The target is a nonstructural protein from Microviridae sp.

Target sequence, which may be a single domain of the protein: MTLKIVAIFDQATESFGRPIFVPHVGQSIRSFMDELRKPDSELSLHPGDYSLFELGDFDERFGTFNGHTAPRRLASGSDFVSKP

Starting antibody Fv, with its heavy (H:) and light (L:) chains each numbered sequentially: VH: QVQLQQSDAELVKPGASVKISCKASGYTFTLYYMHWVKQKPEQGLEWIGYIVLGNGNTKYNEKFKGKATLTADKSSSTAYMQLNSLTSEDSAVYFCKMENSRYWGQGTTLTVSS VL: DIVMTQSQKFMSTSLGNRVSVTCKASQNIDDELAWFQQKPGQSPKTLIYSADFRISGVPDRFTGSGSGTDFTLTINNVQSEDLAEYFCQQHYDGQWTFGGGTKLEIK

Co-folded model of the target and the binder:
């Protein structure tokens, strides 16, 4: 089984948070969106600073990492911020 | 936010080359893939390839290898696509597009006239 | 290559109706599917990506659904400005492919 490696990029600090490993990126996108909607989360306070990226794959059978040539954007916080 | 501004329409002769530009402005970072897409009238969209603006790495649709060359200039935040050995089949609207985002360029119309 | 099929080339409806545009992938693409709207003479406009995540500023009458191979864009309460062509697009394997498009006409 191949897992997707995902991480949130914080533009204000210019750094990625700790990566997580998921079977499908959609779960991570949904969690990212839910966090953006929570009234007291860091993501919801500064949504324009955060983006979710896919960094590569992890092969669970052989323990190997395959990084993308560059992080692939999955979602931008500003794309999902509610506007009147 | 990000805006993608493409160069003006081109009218060229068969056999010539053309270079189309796509300038990114706003909060654009070297961490994104810039894609190029071809659209002929009354036909679908075709993916040409991408360039990663930060490191210059490219990937091409096999159909466009040898036809298209993707380059970028980080200092001006501009991506380029050169199309070689033009024929009437290359007449189309060409778009640049930022991966997994809302941002499309406005399109550049290329007309190859015999 | 992952083939994206929109079996409906044309759809006709009346103002206020509900329409569904379908898209089928030749293999599992999880939820890595986007929907675009294109009006004549304009560049495409992203409506939805990741199957059901609507871009802010897109009216909530546009909804996306599906996963795996079968995907649907639903337009509720169709308005006159919804006259356009609608395309699906996958980016599952890093190489993009597009559906053939569905032209929506409003009577």
């Amino acid at each position: 089984m191949t897992l997707k490696i995902v991480a949130i990029f914080d533009q204000a600090t210019e750094s990625f948070g700790r990566p997580i490993f998921v079977p499908h990126v959609g779960q991570s996108i949904r969690s990212f969106m839910d966090e953006l909607r929570k009234p007291d989360s860091e993501l919801s306070l500064h949504p324009g600073d955060y983006s979710l990226f896919e960094l590569g794959d992890f092969d669970e059978r052989f323990g190997t990492f395959n990084g993308h040539t560059a992080p692939r954007r999955l979602a931008s916080g500003s794309d999902f911020v509610s506007k009147p | 936010q990000v805006q993608l501004q493409q160069s003006d329409a081109e009218l060229v002769k068969p056999g010539a080359s053309v270079k189309i530009s796509c300038k990114a402005s706003g909060y654009t970072f070297t961490l994104y893939y810039m894609h190029w897409v071809k659209q002929k009238p009354e036909q679908g969209l075709e993916w040409i390839g991408y360039i990663v603006l930060g490191n210059g790495n490219t990937k091409y649709n096999e159909k466009f290898k040898g036809k298209a060359t993707l380059t970028a200039d980080k200092s001006s935040s501009t991506a380029y696509m050169q199309l070689n050995s033009l024929t009437s089949e290359d007449s189309a609207v060409y778009f640049c597009k930022m991966e997994n985002s809302r941002y499309w360029g406005q399109g550049t119309t290329l007309t190859v006239s015999s | 290559d992952i083939v994206m099929t929109q079996s409906q080339k044309f759809m006709s409806t009346s103002l206020g109706n509900r329409v569904s545009v379908t898209c089928k992938a030749s293999q599992n693409i999880d939820d890595e599917l986007a929907w675009f709207q294109q009006k004549p003479g304009q560049s495409p406009k992203t409506l939805i990506y990741s199957a059901d995540f609507r871009i802010s500023g897109v009216p909530d009458r546009f909804t996306g659904s599906g996963s795996g191979t079968d995907f649907t864009l639903t337009i509720n309460n169709v308005q006159s400005e919804d006259l356009a062509e609608y395309f699906c697009q996958q980016h599952y394997d890093g190489q993009w492919t597009f559906g053939g498009g569905t032209k929506l006409e409003i009577k």

Every structure and outcome here comes from a predictive model, with no binding measurements behind it.

The first mutant combines H:Y33K and H:N100W, and it ranks far below the starting design. H:Y33, in CDR-H1, lies against target residues T69, A70 and R72 (target residues carry no prefix) and hydrogen-bonds to the A70 backbone. H:N100, in CDR-H3, bonds to the R73 backbone and touches R73 and L74. The mutant cannot be placed reliably. Lysine may be repelled by R72 and tryptophan may crowd the strand, but their effects cannot be separated.

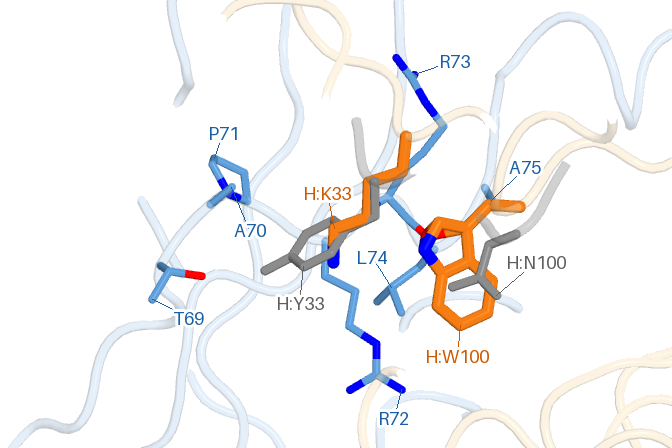
H:Y33K and H:N100W beside target residues T69 to A75, with old side chains in gray, new ones in orange and the target's residues in blue. Here and below, any dashes link polar atoms that lie close in one sampled model; some don't hold up in repeat predictions, and the text doesn't count them.

H:Y27F leaves the ranking about where it was. Neither ring makes steady contact with the target from this CDR-H1 position, so the hydroxyl appears dispensable. Nearby, H:L31 picks up a contact with the target's F53, to no clear benefit.

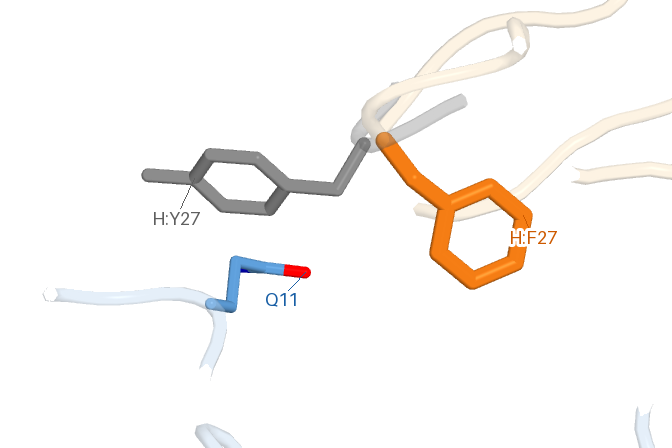
H:Y27F, shown with target residue Q11.

With L:S56R, the design comes out behind in the prediction. The CDR-L2 serine forms a backbone-to-backbone hydrogen bond with D79, while the arginine mutant has no dependable pose. Arginine could in principle make the same bond, and might even seem a good partner for aspartate, so the contacts don't explain the drop.

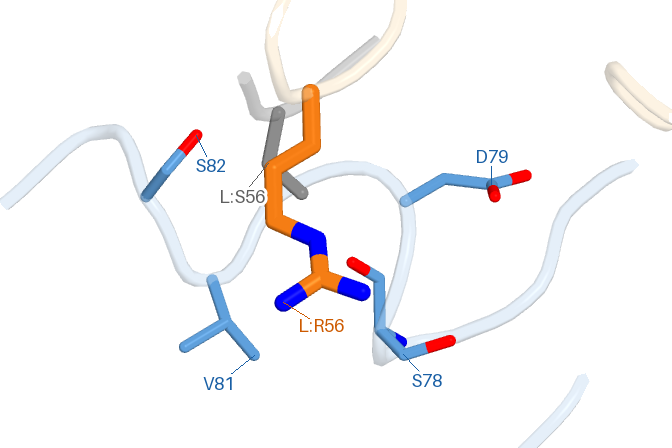
L:S56R next to target residues S78, D79, V81 and S82.

Pairing H:F29Y with L:F53E ranks far lower. H:F29, in CDR-H1, has no steady target contact, but L:F53, in CDR-L2, nestles among I29, R30, M33 and F80, a largely hydrophobic patch on the target's helices. The model finds no convincing complex after the edits. Putting a charge on that patch is the likelier culprit, even with R30 nearby, though the heavy-chain edit may contribute.

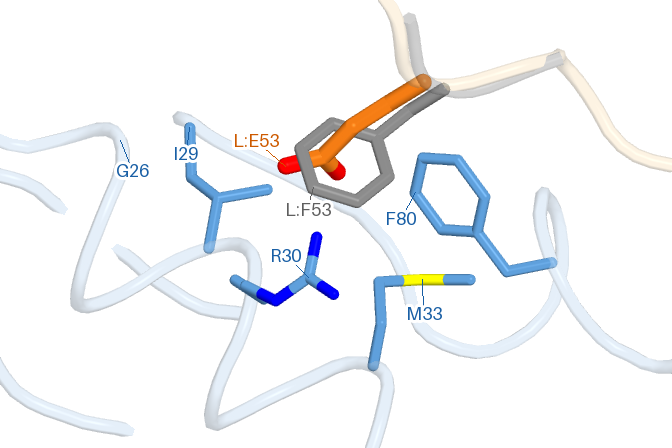
L:F53E, laid onto the earlier design's pose, with target residues G26, I29, R30, M33 and F80.

H:Y27L ranks about level with the best design so far, still the starting one. Leucine just grazes Q11, where tyrosine had no lasting contact. Elsewhere, H:L31 reaches the target's F53 and H:R102 engages D79 more closely, while L:D30 and L:E32 stop resting against H24 and V25. This position seems not to need a ring.

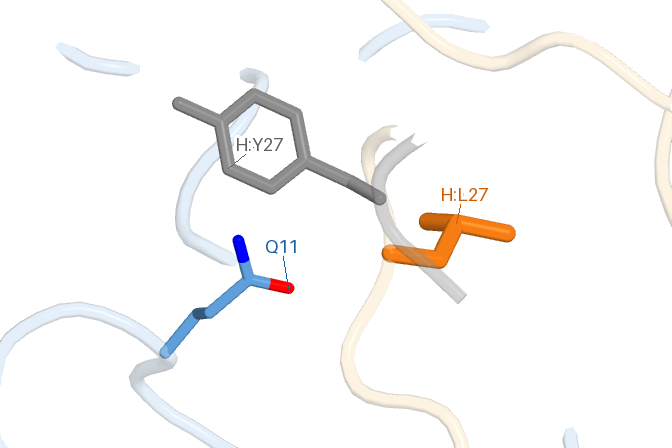
H:Y27L near the target's Q11.

L:F53S, on its own, ranks lower. The phenylalanine's contacts with I29, R30, M33 and F80 give way to an uncertain pose. Serine is too small and polar to cover that surface, and since nothing else changes, this is more direct evidence that the large hydrophobic side chain matters.

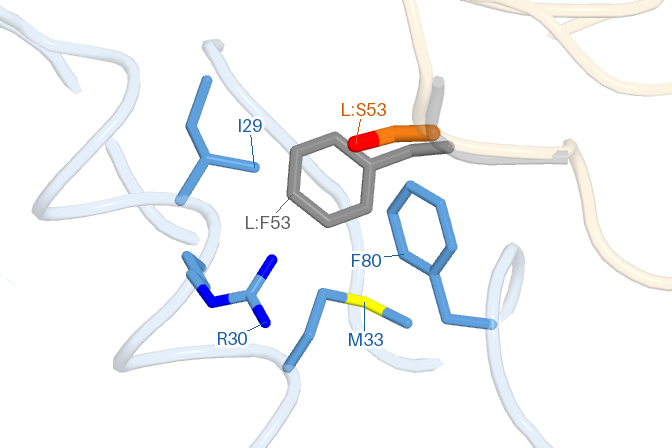
L:F53S, overlaid on the earlier design's pose, facing target residues I29, R30, M33 and F80.

The mutant carrying H:E99L and L:Y92R falls behind in the prediction. H:E99, in CDR-H3, forms a salt bridge with R72, whereas L:Y92, in CDR-L3, has no regular contact with the target. No trustworthy pose emerges. Leucine may be a poor fit where a polar group faced the target's strand, but the added arginine could also be responsible.

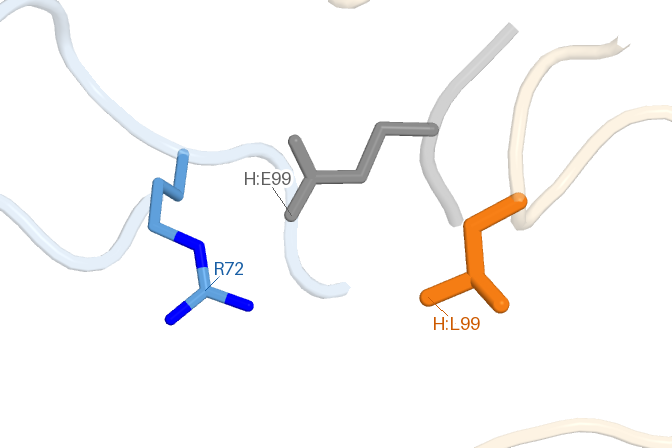
H:E99L, placed on the earlier design's pose, with target residue R72.

H:F29L together with L:Y49G also ranks lower. H:F29 has no steady contact to lose. L:Y49, although a framework residue, leans on A75, D79 and F80 and hydrogen-bonds to D79. Glycine removes both ring and hydroxyl, which plausibly explains why the mutant has no settled position on the target, although the edit is not tested alone.

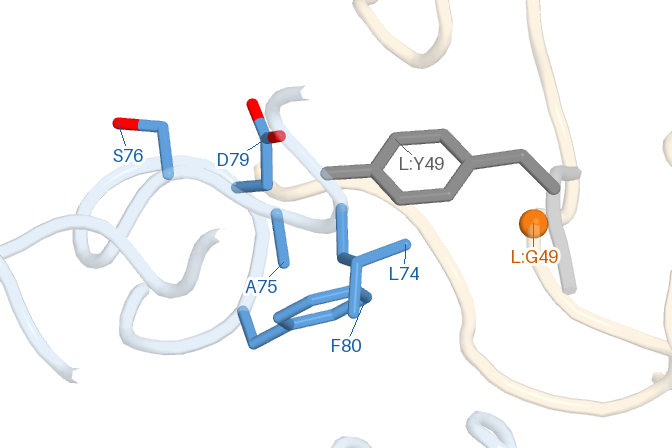
L:Y49G with target residues L74, A75, S76, D79 and F80.

Next come H:Y33R and H:R102P, which put the design behind in the prediction. They replace the tyrosine that covers T69, A70 and R72 and the CDR-H3 arginine that forms a salt bridge with D79. The resulting pose is unreliable. A positive charge near R72 could be unfavorable, and proline both removes the partner for D79 and restricts the loop's backbone.

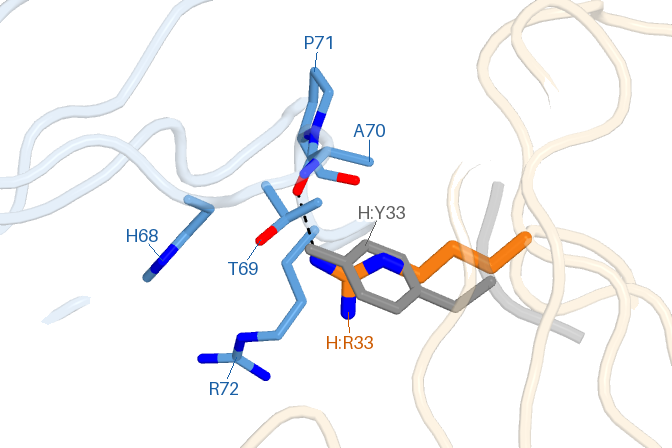
H:Y33R alongside the target's H68, T69, A70, P71 and R72.

Combining H:Y33T with H:N55V ranks far lower. Both original residues hydrogen-bond to the backbone of the same target loop, H:Y33 at A70 and H:N55, from CDR-H2, at T69. The model cannot dock the mutant with any certainty. Threonine probably lacks the tyrosine's reach, and valine's side chain cannot hydrogen-bond, so the loop may lose both attachments at once.

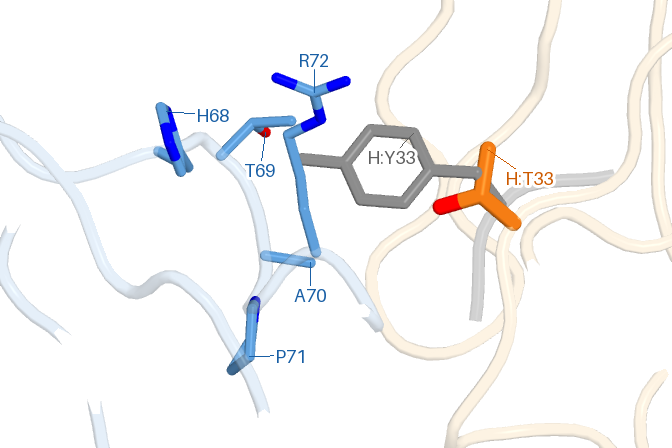
H:Y33T, superimposed on the earlier design's pose, with target residues H68 to R72.

L:I55Y makes little difference to the ranking. Tyrosine rests against D79 from CDR-L2, as isoleucine did. The salt bridge from H:R102 to D79 disappears, as does the hydrogen bond from L:D30 to H24, suggesting that neither is essential by itself.

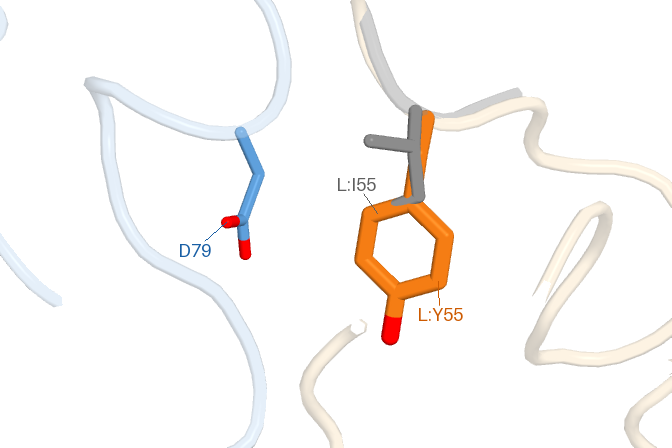
L:I55Y beside target residue D79.

With H:Y33Q and H:S101P, the design ranks lower. The tyrosine is again taken from its place along T69, A70 and R72, and proline replaces a CDR-H3 serine that only brushes D79. The mutant's placement is unclear. Glutamine can hydrogen-bond but offers no broad, flat face. Every replacement of H:Y33 has fared poorly, which hints that the ring matters, though each came with a second edit.

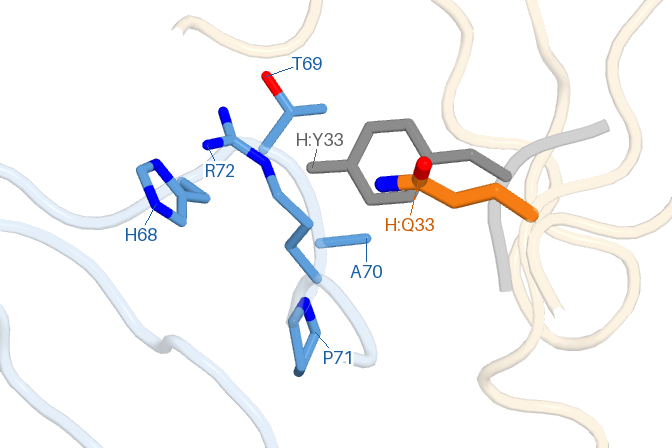
H:Y33Q against the target loop and strand from H68 to R72.

H:N55S plus L:S56F comes out roughly even in the prediction. The shorter H:S55 gives up the hydrogen bond to the T69 backbone. L:F56 keeps the backbone bond with D79 and adds contacts with F80, V81 and S82, while L:D30 loses its bond to H24. Gains and losses may cancel, or all may be minor. Since phenylalanine fits at L:56, bulk alone is unlikely to explain the arginine result there.

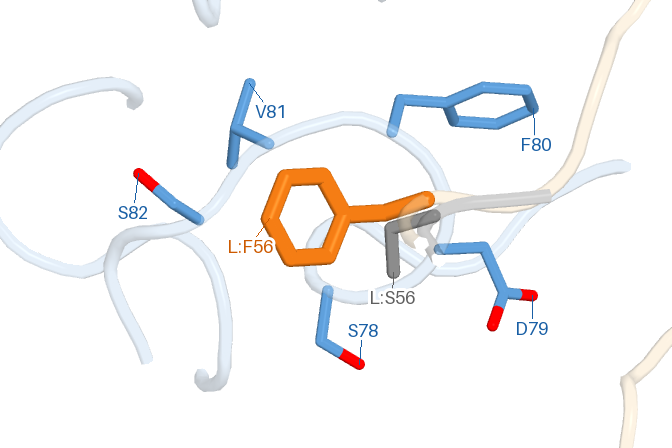
L:S56F with target residues S78 to S82.

The ranking hardly moves for L:S50Y. This CDR-L2 position touches I29 with either side chain. Around it, H:Y27 reaches Q11, H:R102 settles against D79 and H:Y103 bonds to S78, but H:N100 loses its packing against R73 and L:D30 lets go of H24. The ring appears to redistribute contacts without a net gain.

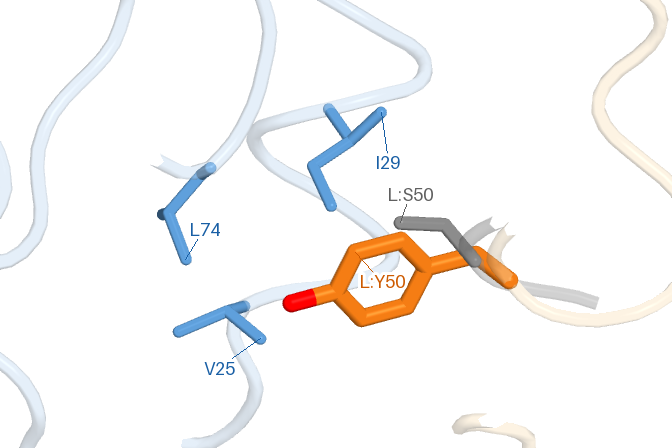
L:S50Y among target residues V25, I29 and L74.

L:S50T with L:I55L ranks higher and becomes the best design so far. Both CDR-L2 positions keep their partners, L:T50 against I29 and L:L55 against D79, while H:N100 no longer lies against R73. Threonine's extra methyl group may suit the hydrophobic I29, and leucine may fit a little differently, but the contacts show no clear cause and neither edit can be credited alone.

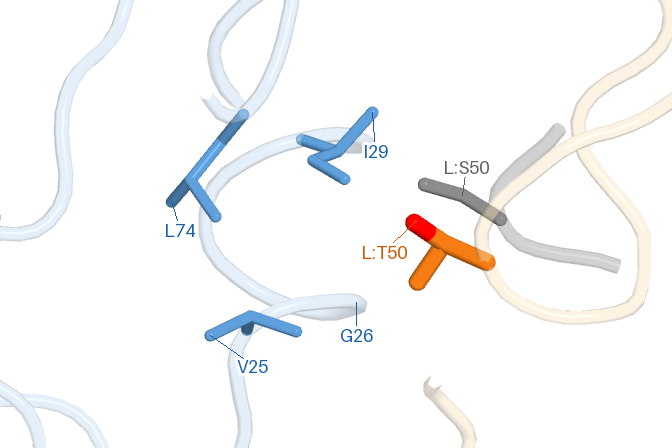
L:S50T near target residues V25, G26, I29 and L74.

Added to that design, H:E99D comes out ahead in the prediction and is carried forward too. Glutamate's salt bridge with R72 is gone, and the shorter aspartate instead hydrogen-bonds to the R73 backbone and sits against that residue. The charge is unchanged, so the gain probably reflects geometry, with a short polar side chain meeting the strand more neatly. The R72 salt bridge turns out to be replaceable.

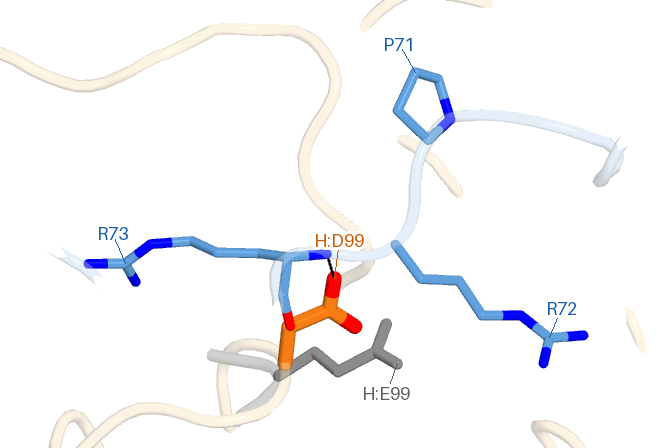
H:E99D with the target's P71, R72 and R73.

H:N100G and L:D30E together rank far below this new best design. H:N100, which by now bonds to the L74 backbone and lies against L74, becomes a glycine that only skims R73 to S76 and D79. In CDR-L1, L:D30 had faint contact with K4 and H24, and the glutamate touches and bonds to H24. H:R102 and L:S56 gain contacts with D79 and V81, but H:D99 loses its packing against R73 and L:D31 its bond to the G26 backbone. A looser grip on the strand seems the likeliest cause.

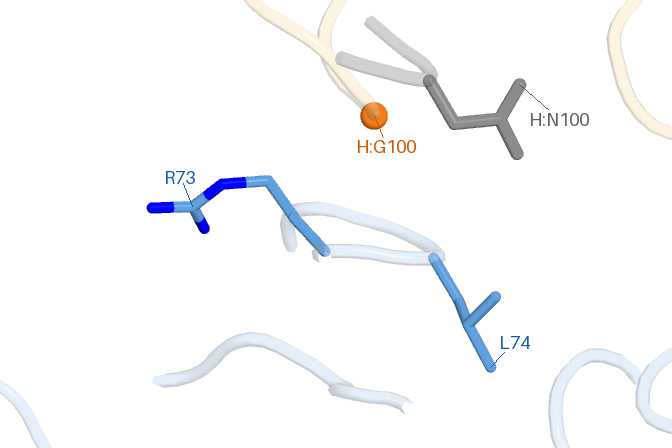
H:N100G beside target residues R73 and L74.

H:F29N with L:D30E, made on the same design with H:N100 intact, ranks higher, and both edits are kept. Where phenylalanine had no steady partner, H:N29 meets E14 and hydrogen-bonds to it. The longer L:E30 now forms a salt bridge with K4. L:Y49 also gains contact with I29, and L:T50 with V25. Either new polar pairing could explain the gain. Finding L:D30E in an improved mutant also strengthens the suspicion that H:N100G caused the preceding drop.

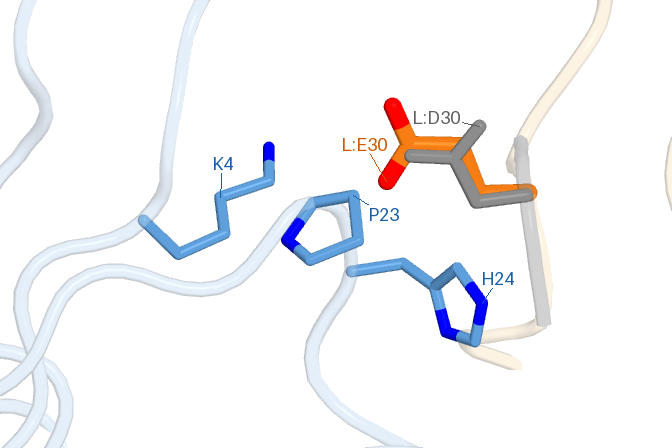
L:D30E with target residues K4, P23 and H24.

That mutant is the best design overall. It carries H:F29N, H:E99D, L:D30E, L:S50T and L:I55L and ranks far above the start, with a predicted interface of moderate confidence.

Final sequence: VH: QVQLQQSDAELVKPGASVKISCKASGYTNTLYYMHWVKQKPEQGLEWIGYIVLGNGNTKYNEKFKGKATLTADKSSSTAYMQLNSLTSEDSAVYFCKMDNSRYWGQGTTLTVSS VL: DIVMTQSQKFMSTSLGNRVSVTCKASQNIEDELAWFQQKPGQSPKTLIYTADFRLSGVPDRFTGSGSGTDFTLTINNVQSEDLAEYFCQQHYDGQWTFGGGTKLEIK

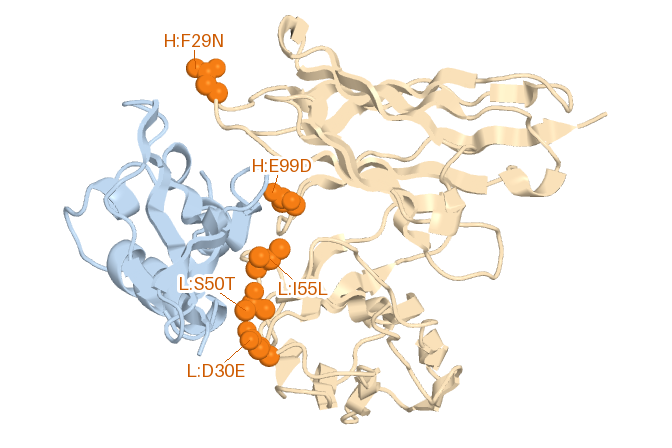
The whole final complex, with the target in pale blue, the binder in pale orange and side chains that differ from the start as orange spheres.

Against this target, the predictions favor aromatic cover for the helical surface. The clearest case is L:F53 over I29, R30, M33 and F80, with L:Y49 probably helping as it spans I29, A75, D79 and F80. Threonine at L:50 and leucine at L:55 are favored as a pair, while tyrosine at either position brings no gain. D79 is met by the L:Y49 side chain, the L:56 backbone and H:R102.

Along T69 to L74, the predictions favor hydrogen bonds to the target's backbone: tyrosine at H:33 for A70, aspartate at H:99 for R73 and asparagine at H:100 for L74. At the edges, they favor the combination of asparagine at H:29, facing E14, and glutamate at L:30, reaching K4. H:27 accepts phenylalanine or leucine with little effect.

The edits to avoid most clearly are a small polar residue at L:53 and arginine at L:56. On the weaker evidence of paired edits, the predictions also disfavor a charge at L:53, replacing H:Y33 or H:N100, glycine at L:49, leucine at H:99 and proline at H:101 or H:102.